Researcher: The target is Redoxin: MSSLFRRNATKASRTPQTSKAPQTPTAPQDRHVTLIRKPGCHLCDDAQAVIEKVCGDLGVPWEKKDITQDPQLHDQYWEQIPVVLVDGEQHTFWRVNEERLRKALTE

The starting nanobody, numbered sequentially rather than by an antibody scheme, is: QLQLVESGGGLVQAGGSLRLSCTASGSIDEMGWFRQGPGKEREFVASIDWSDGSTYYVDSVKGRFTISRDNAKNTLYLQMNSLKSEDTAVYYCAAKSADEYDYYPHWGKGTRVTVSS

This is the structural model for those sequences.
Amino acid sequence: MSSLFRRNATKASRTPQTSKAPQTPTAPQDRHVTLIRKPGCHLCDDAQAVIEKVCGDLGVPWEKKDITQDPQLHDQYWEQIPVVLVDGEQHTFWRVNEERLRKALTE
Amino acid sequence: QLQLVESGGGLVQAGGSLRLSCTASGSIDEMGWFRQGPGKEREFVASIDWSDGSTYYVDSVKGRFTISRDNAKNTLYLQMNSLKSEDTAVYYCAAKSADEYDYYPHWGKGTRVTVSS
């Protein structure tokens, strides 16, 4: 008679599961990629080319946002651009690795 | 906390050479150099992937600047040859941490390079 292995069962949250990965992969057309960039940015052009290729191949909608058109966006991101968001969460910044982006969008 | 310490800036005549160094105090995914010239925005210069050593350069410095690293010393270098007055800028070391939850670049304080004619 021992119940020491149930110490964590007292939490209200079923799991303080820090596993961010949903167990159900979202279909590509239900995903969204956002590129945060500015005009005249060489790294941003490179990132956009990767996003165009990957999102085109997978059928994932994407958009770009220009930090010069939004002061709050500028204040938040000007040192990091380009920034890539997947479903509103930051995936990477500066260079975009094609294979990592594909994995993020299909898993 | 990832910290970056730069050195090597100074005054040099056009056509001369200078070598910048930056030592990092943590695990690195990528490091690079940016620069900010008078009245200009900060711009990318060169970077190196820390795992495989792949390098990338802005066109204006290709053939004149060489980025390199020493993994044992966790140190990034920029060899700048054939310097031009247009290269005058504050040069910033920048790093992307290997920690996947560290989403923001880390910046050095900058080192000034002045190229005189």

Modeller: Every structure and binding outcome here comes from prediction, not measurement.

Researcher: The first trial is Pro105→Leu, at a binder proline resting against target Gln80, Phe93 and Trp94. Does the variant retain, exceed or fall short of the starting design's binding?

Modeller: It is predicted to fall short. No reliable pose emerges, but the compact ring may suit this aromatic patch better than a branched chain. The starting design remains the baseline.

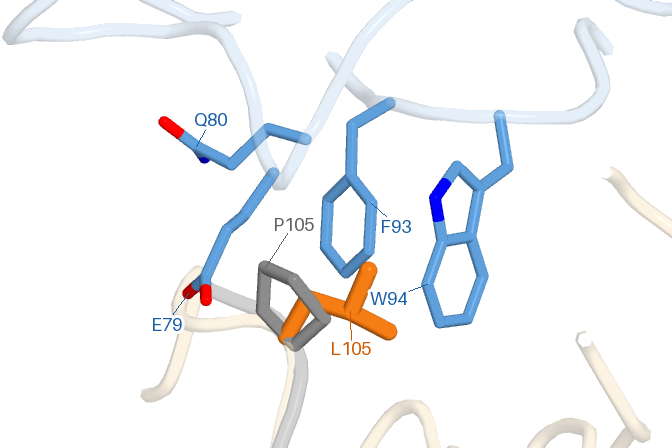
Pro105→Leu, with the old side chain gray, the new one orange, and target Glu79, Gln80, Phe93 and Trp94 blue. Only one of the repeated predictions is pictured each time, with dashes for its possible hydrogen bonds; the text goes by what most predictions agree on, which may be fewer bonds.

Researcher: Glu30→Ser + Asp49→Tyr + Tyr103→Asn replaces two acids salt-bridged to target Arg95, and a tyrosine whose backbone hydrogen-bonds to target Gln80 and Gln90. Is that affinity-enhancing or affinity-reducing?

Modeller: It is expected to be strongly reducing. The pose is uncertain. Removing both negative partners of Arg95 could be costly, though the three effects cannot be separated.

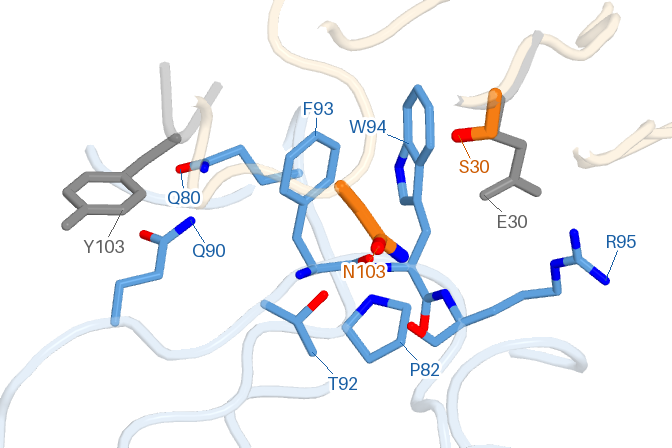
Tyr103→Asn and Glu30→Ser near target Gln80, Gln90 and Arg95.

Researcher: Glu30→Asp + Tyr56→Leu + Ala94→Arg alters, respectively, a salt bridge to target Arg95, a faint contact with its Asp46 and packing against its Trp94. Does affinity drop?

Modeller: Yes, predicted affinity seems to decrease. Arginine may be too bulky for alanine's place, but without a dependable pose that is a guess.

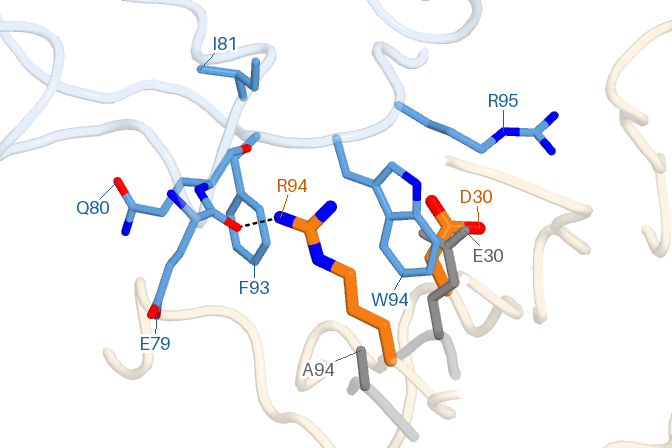
Ala94→Arg and Glu30→Asp near target Glu79, Trp94 and Arg95.

Researcher: Take Lys96→Asp + Tyr103→Asn + Pro105→Leu. Binder Lys96 hydrogen-bonds to target Thr92 and the Phe93 backbone. Like Pro105, it lies against target Phe93 and Trp94, while Tyr103 bonds to target Gln80 and Gln90. How does binding compare with the baseline?

Modeller: It falls far short in the prediction, with no trustworthy pose. Short, negative aspartate probably cannot replace lysine's reach, though all three substitutions may contribute.

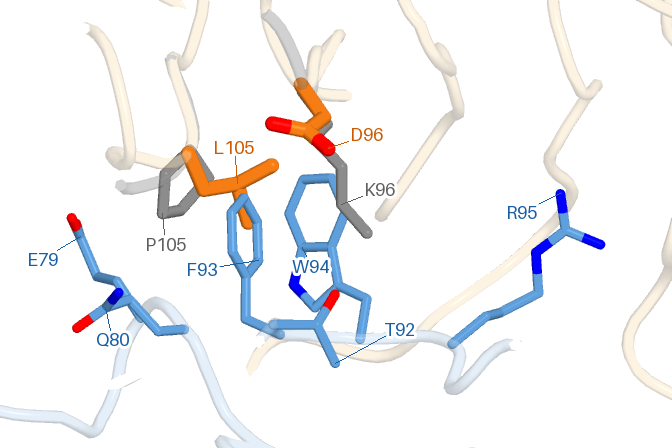
Pro105→Leu and Lys96→Asp near target Thr92, Phe93 and Trp94.

Researcher: Tyr104→Lys replaces a ring leaning on target Gln80. Should that enhance or reduce affinity?

Modeller: It is expected to enhance it, and becomes the baseline. Lysine only grazes target Gln80 and Phe93, and binder Arg42 loses its salt bridge to target Glu79, so the contacts do not explain the gain.

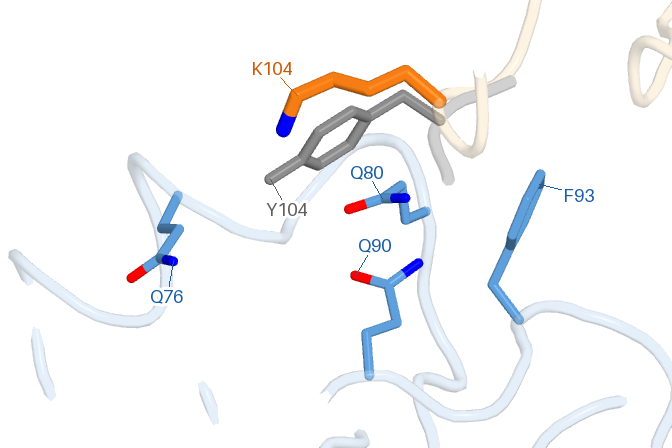
Tyr104→Lys near target Gln80 and Phe93.

Researcher: Binder Tyr103 now rests against target Gln90, besides its backbone bonds to that residue and Gln80. Does Tyr103→Leu reduce affinity?

Modeller: No, modelled affinity seems steady. Leucine keeps all these contacts, suggesting that the ring is dispensable. The baseline keeps tyrosine.

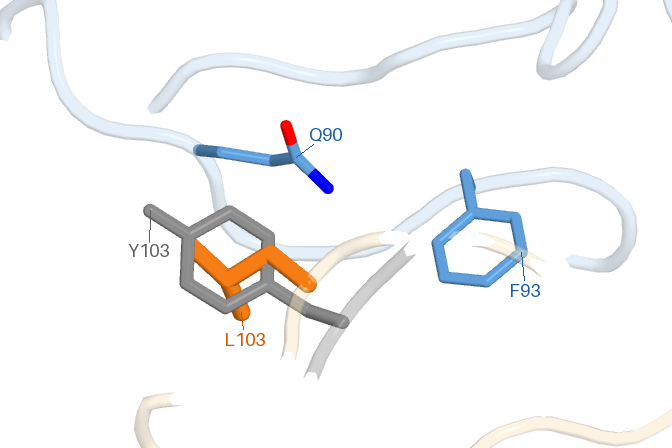
Tyr103→Leu beside target Gln90 and Phe93.

Researcher: Lys96→Asp + Tyr103→Asn + Pro105→Leu comes again, now alongside Lys104. The original residues still engage target Gln80, Gln90, Thr92, Phe93 and Trp94. Is binding retained, exceeded or diminished?

Modeller: Predicted binding falls far short, and the pose is again unresolved. Lys104 apparently cannot compensate for disturbing this cluster.

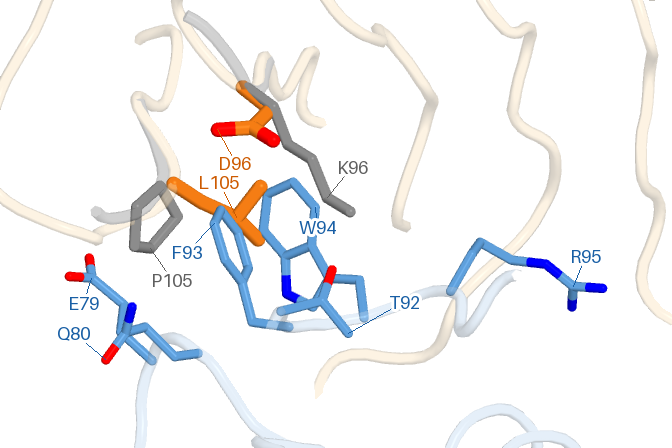
Lys96→Asp and Pro105→Leu near target Gln80, Thr92, Phe93 and Trp94.

Researcher: In Tyr56→Thr + Tyr103→Leu + Lys104→Met, the first residue lies against target Arg95, the second engages its Gln80 and Gln90, and the third brushes its Gln80 and Phe93. Enhancing or reducing?

Modeller: Expected to be enhancing, and all three enter the baseline. Thr56 packs against target Leu43 and hydrogen-bonds to Arg95, while the other two keep their contacts. Binder Arg42 regains target Glu79 and binder Asp59 bonds to target His42, though binder Phe34 leaves Leu43. Threonine's mixed polar and nonpolar character may help, but this trial does not isolate it.

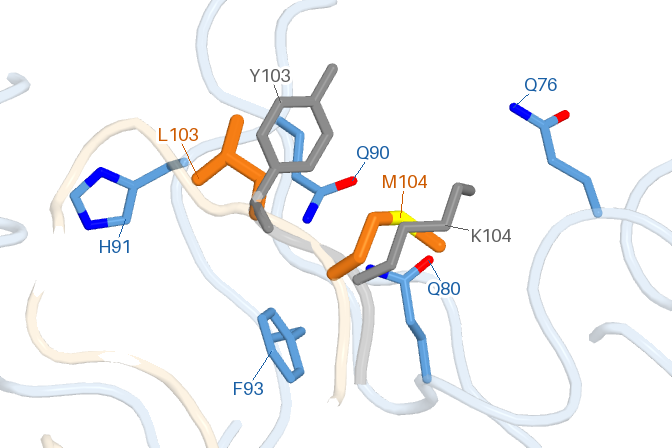
Tyr103→Leu and Lys104→Met near target Gln80, Gln90 and Phe93.

Researcher: On this baseline, binder Pro105 still meets target Gln80, Phe93 and Trp94. Does Pro105→Leu reduce affinity here?

Modeller: Yes, computed affinity seems to decrease. Leucine keeps those partners and adds target Glu79, but binder Trp107 comes off Trp94. The larger side chain may disturb neighbouring packing.

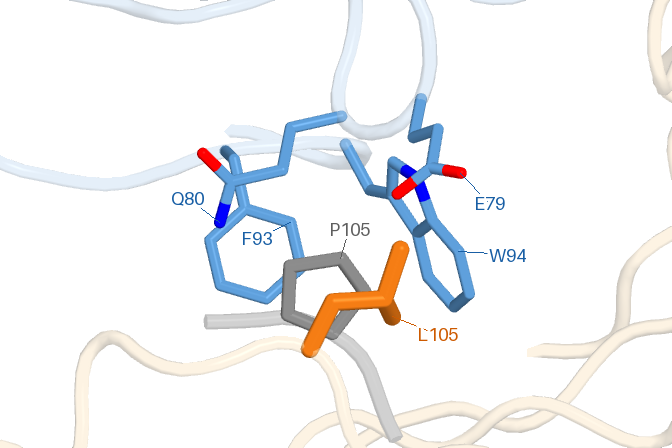
Pro105→Leu among target Glu79, Gln80, Phe93 and Trp94.

Researcher: Leu103→Tyr restores the ring where leucine packs against target Gln90 and makes backbone bonds to it and Gln80. Does this match, exceed or fall short of the baseline?

Modeller: It is predicted to fall short. The backbone bonds survive, but the Gln90 packing goes, and binder Lys96 loses contact with target Trp94 and Arg95. Tyrosine matches leucine in the earlier setting, where both pack against Gln90, so that packing may be what counts.

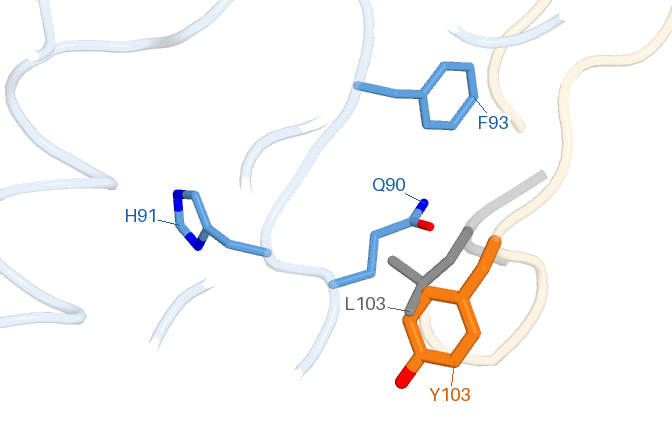
Leu103→Tyr beside target Gln90, His91 and Phe93.

Researcher: Ser54→Arg + Leu103→Asn + Pro105→Leu changes a serine hydrogen-bonded to target Arg95, the leucine on its Gln90 and the proline on its aromatic patch. Enhancing or reducing?

Modeller: Expected to be reducing. Arg54 puts positive charge near Arg95, Asn103 loses the Gln90 packing, and Leu105 keeps its contacts while binder Trp107 leaves target Trp94. Repulsion and poorer packing could both matter.

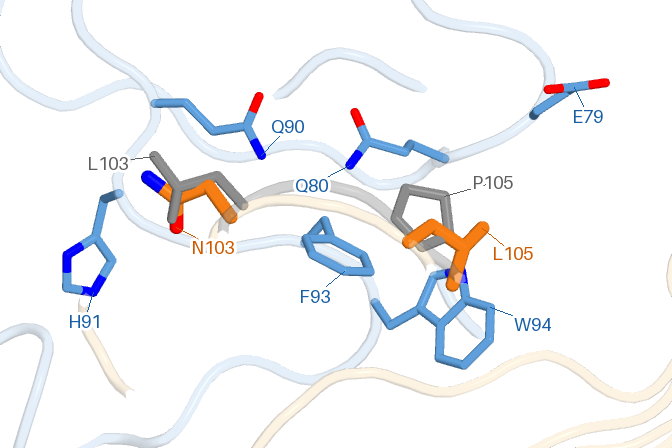
Pro105→Leu and Leu103→Asn near target Gln90, Phe93 and Trp94.

Researcher: Binder Glu30 now lies against target Trp94 and Arg95, hydrogen-bonding to the latter's backbone. Does Glu30→Tyr reduce affinity?

Modeller: No, predicted affinity seems steady. Tyrosine keeps the packing without the bond. Binder Lys96 loses its bonds to the target backbone, but binder Phe34 regains target Leu43, perhaps compensating. Glu30 stays in the baseline.

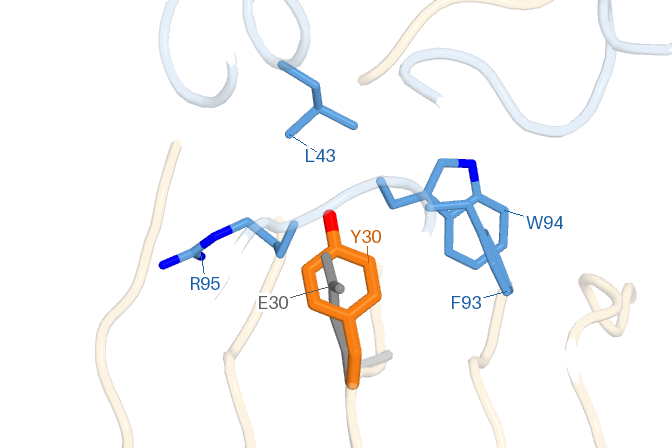
Glu30→Tyr near target Leu43, Trp94 and Arg95.

Researcher: Met104→Lys replaces a residue that only skims target Gln80 and Phe93. Does it retain, exceed or fall short of baseline binding?

Modeller: It is predicted to exceed it, and is carried forward. Lysine's contacts are just as light, while binder Ser47 gains a hydrogen bond to target Arg95 and binder Trp107 leaves target Trp94. The cause is unclear, but methionine probably is not what helps in the earlier triple substitution.

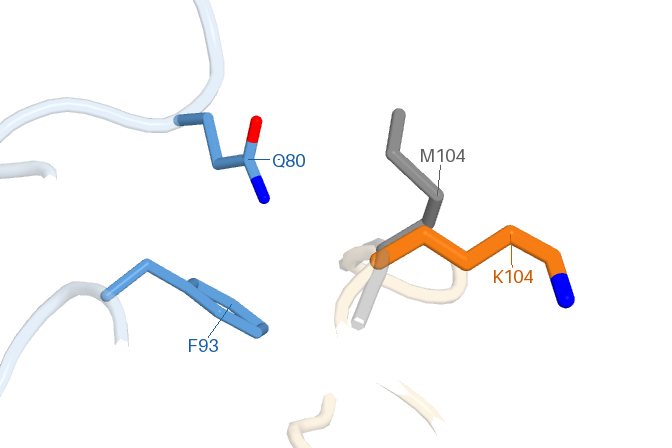
Met104→Lys beside target Gln80 and Phe93.

Researcher: Consider Ser54→Lys + Ala95→Gly + Leu103→Val. The serine's backbone bonds to target Arg95, the alanine grazes its Trp94, and the leucine engages its Gln80 and Gln90. Enhancing or reducing?

Modeller: Expected to be reducing. Lys54 hardly reaches Arg95, Gly95 still grazes Trp94, and Val103 keeps the backbone bonds without packing against Gln90. Either loss, or glycine's flexibility, might be responsible.

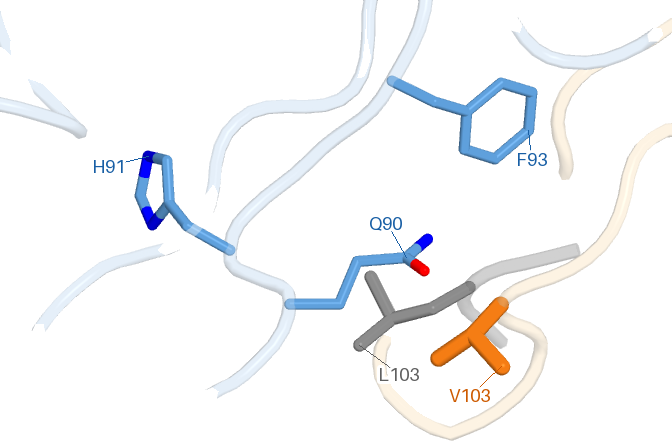
Leu103→Val beside target Gln90, His91 and Phe93.

Researcher: Does Leu103→Asn alone, at that same contact with target Gln80 and Gln90, reduce affinity?

Modeller: Yes, modelled affinity seems to decrease. The backbone bonds persist, but the Gln90 packing disappears and binder Arg42 leaves target Trp78. This supports a role for leucine's nonpolar side chain.

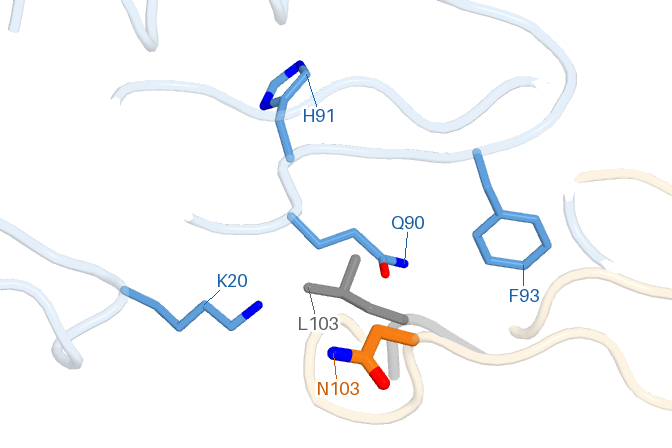
Leu103→Asn near target Gln90, His91 and Phe93.

Researcher: Thr56→Ser removes a methyl group from the residue touching target Leu43 and bonding to target Arg95. How does binding compare with the baseline?

Modeller: It falls short in the prediction. Serine loses both contacts and merely brushes target Asp46, while binder Glu30 and Ser47 lose their bonds to Arg95. The methyl plausibly holds the hydroxyl in position within this network.

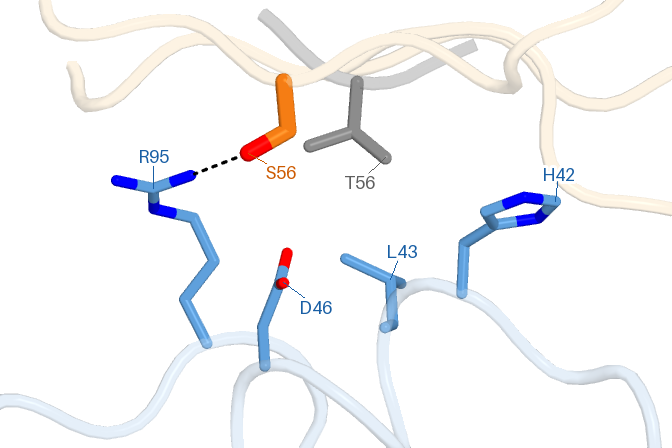
Thr56→Ser near target Leu43, Asp46 and Arg95.

Researcher: Asp102→Pro changes a residue in marginal contact with target Phe93. Enhancing or reducing?

Modeller: Expected to be strongly reducing. Proline just brushes target Gln90, and neighbouring Leu103 loses both its packing there and its backbone bond to target Gln80. Proline's restricted backbone probably reshapes the binder's loop.

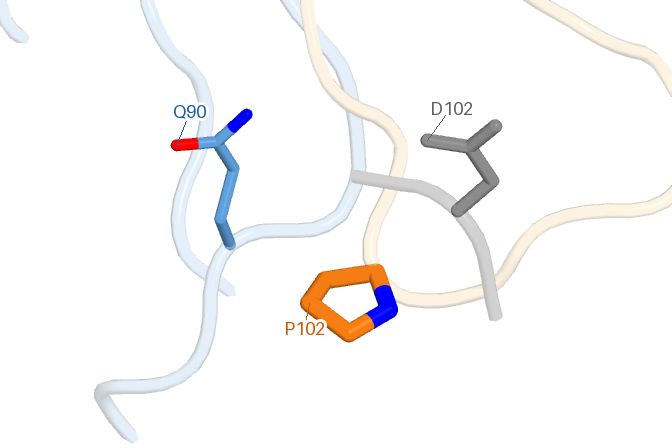
Asp102→Pro beside target Gln90.

Researcher: Binder Thr55 scarcely contacts target Arg95. Does Thr55→Glu reduce affinity?

Modeller: Yes, predicted affinity seems to decrease sharply. Glutamate finds no stable partner. Binder Asp49 gains a salt bridge to Arg95, but binder Ser54 loses its backbone bond there and binder Arg42 leaves target Trp78. These shifts do not clearly explain so large a drop.

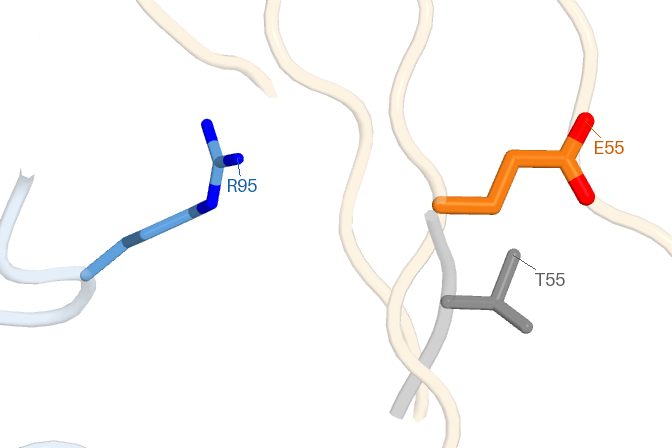
Thr55→Glu near target Arg95.

Researcher: Which design comes out best overall?

Modeller: The one carrying Tyr56→Thr + Tyr103→Leu + Tyr104→Lys. It is predicted to bind far better than the start, with moderate confidence in its interface. Its sequence is: QLQLVESGGGLVQAGGSLRLSCTASGSIDEMGWFRQGPGKEREFVASIDWSDGSTTYVDSVKGRFTISRDNAKNTLYLQMNSLKSEDTAVYYCAAKSADEYDLKPHWGKGTRVTVSS

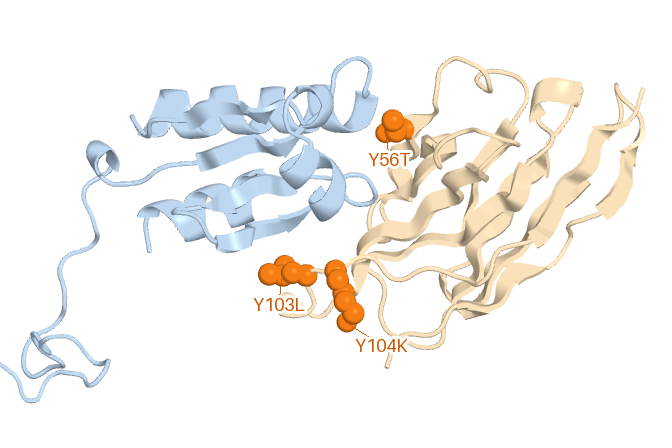
The final complex, with the target pale blue, the binder pale orange and the substituted side chains as orange spheres.

Researcher: What does this target want from a binder?

Modeller: The predictions favor covering target Phe93 and Trp94, with compact Pro105 and long Lys96 against both and small Ala94 against the tryptophan, although the evidence for those last two comes only from combined substitutions. They favor leucine at binder position 103, packing against target Gln90 while its backbone bonds to target Gln80 and Gln90. Lysine is preferred at 104, despite little direct contact.

They also favor threonine at 56, linking target Leu43 and Arg95. Binder Glu30, Ser47 and Ser54 surround that arginine with polar partners, though position 30 tolerates tyrosine.

They disfavor leucine at 105, asparagine at 103, serine at 56, and combinations that remove the acids around target Arg95 or put positive charge at binder position 54. Light contact does not make a position free to change: proline at 102 and glutamate at 55 both carry large predicted penalties.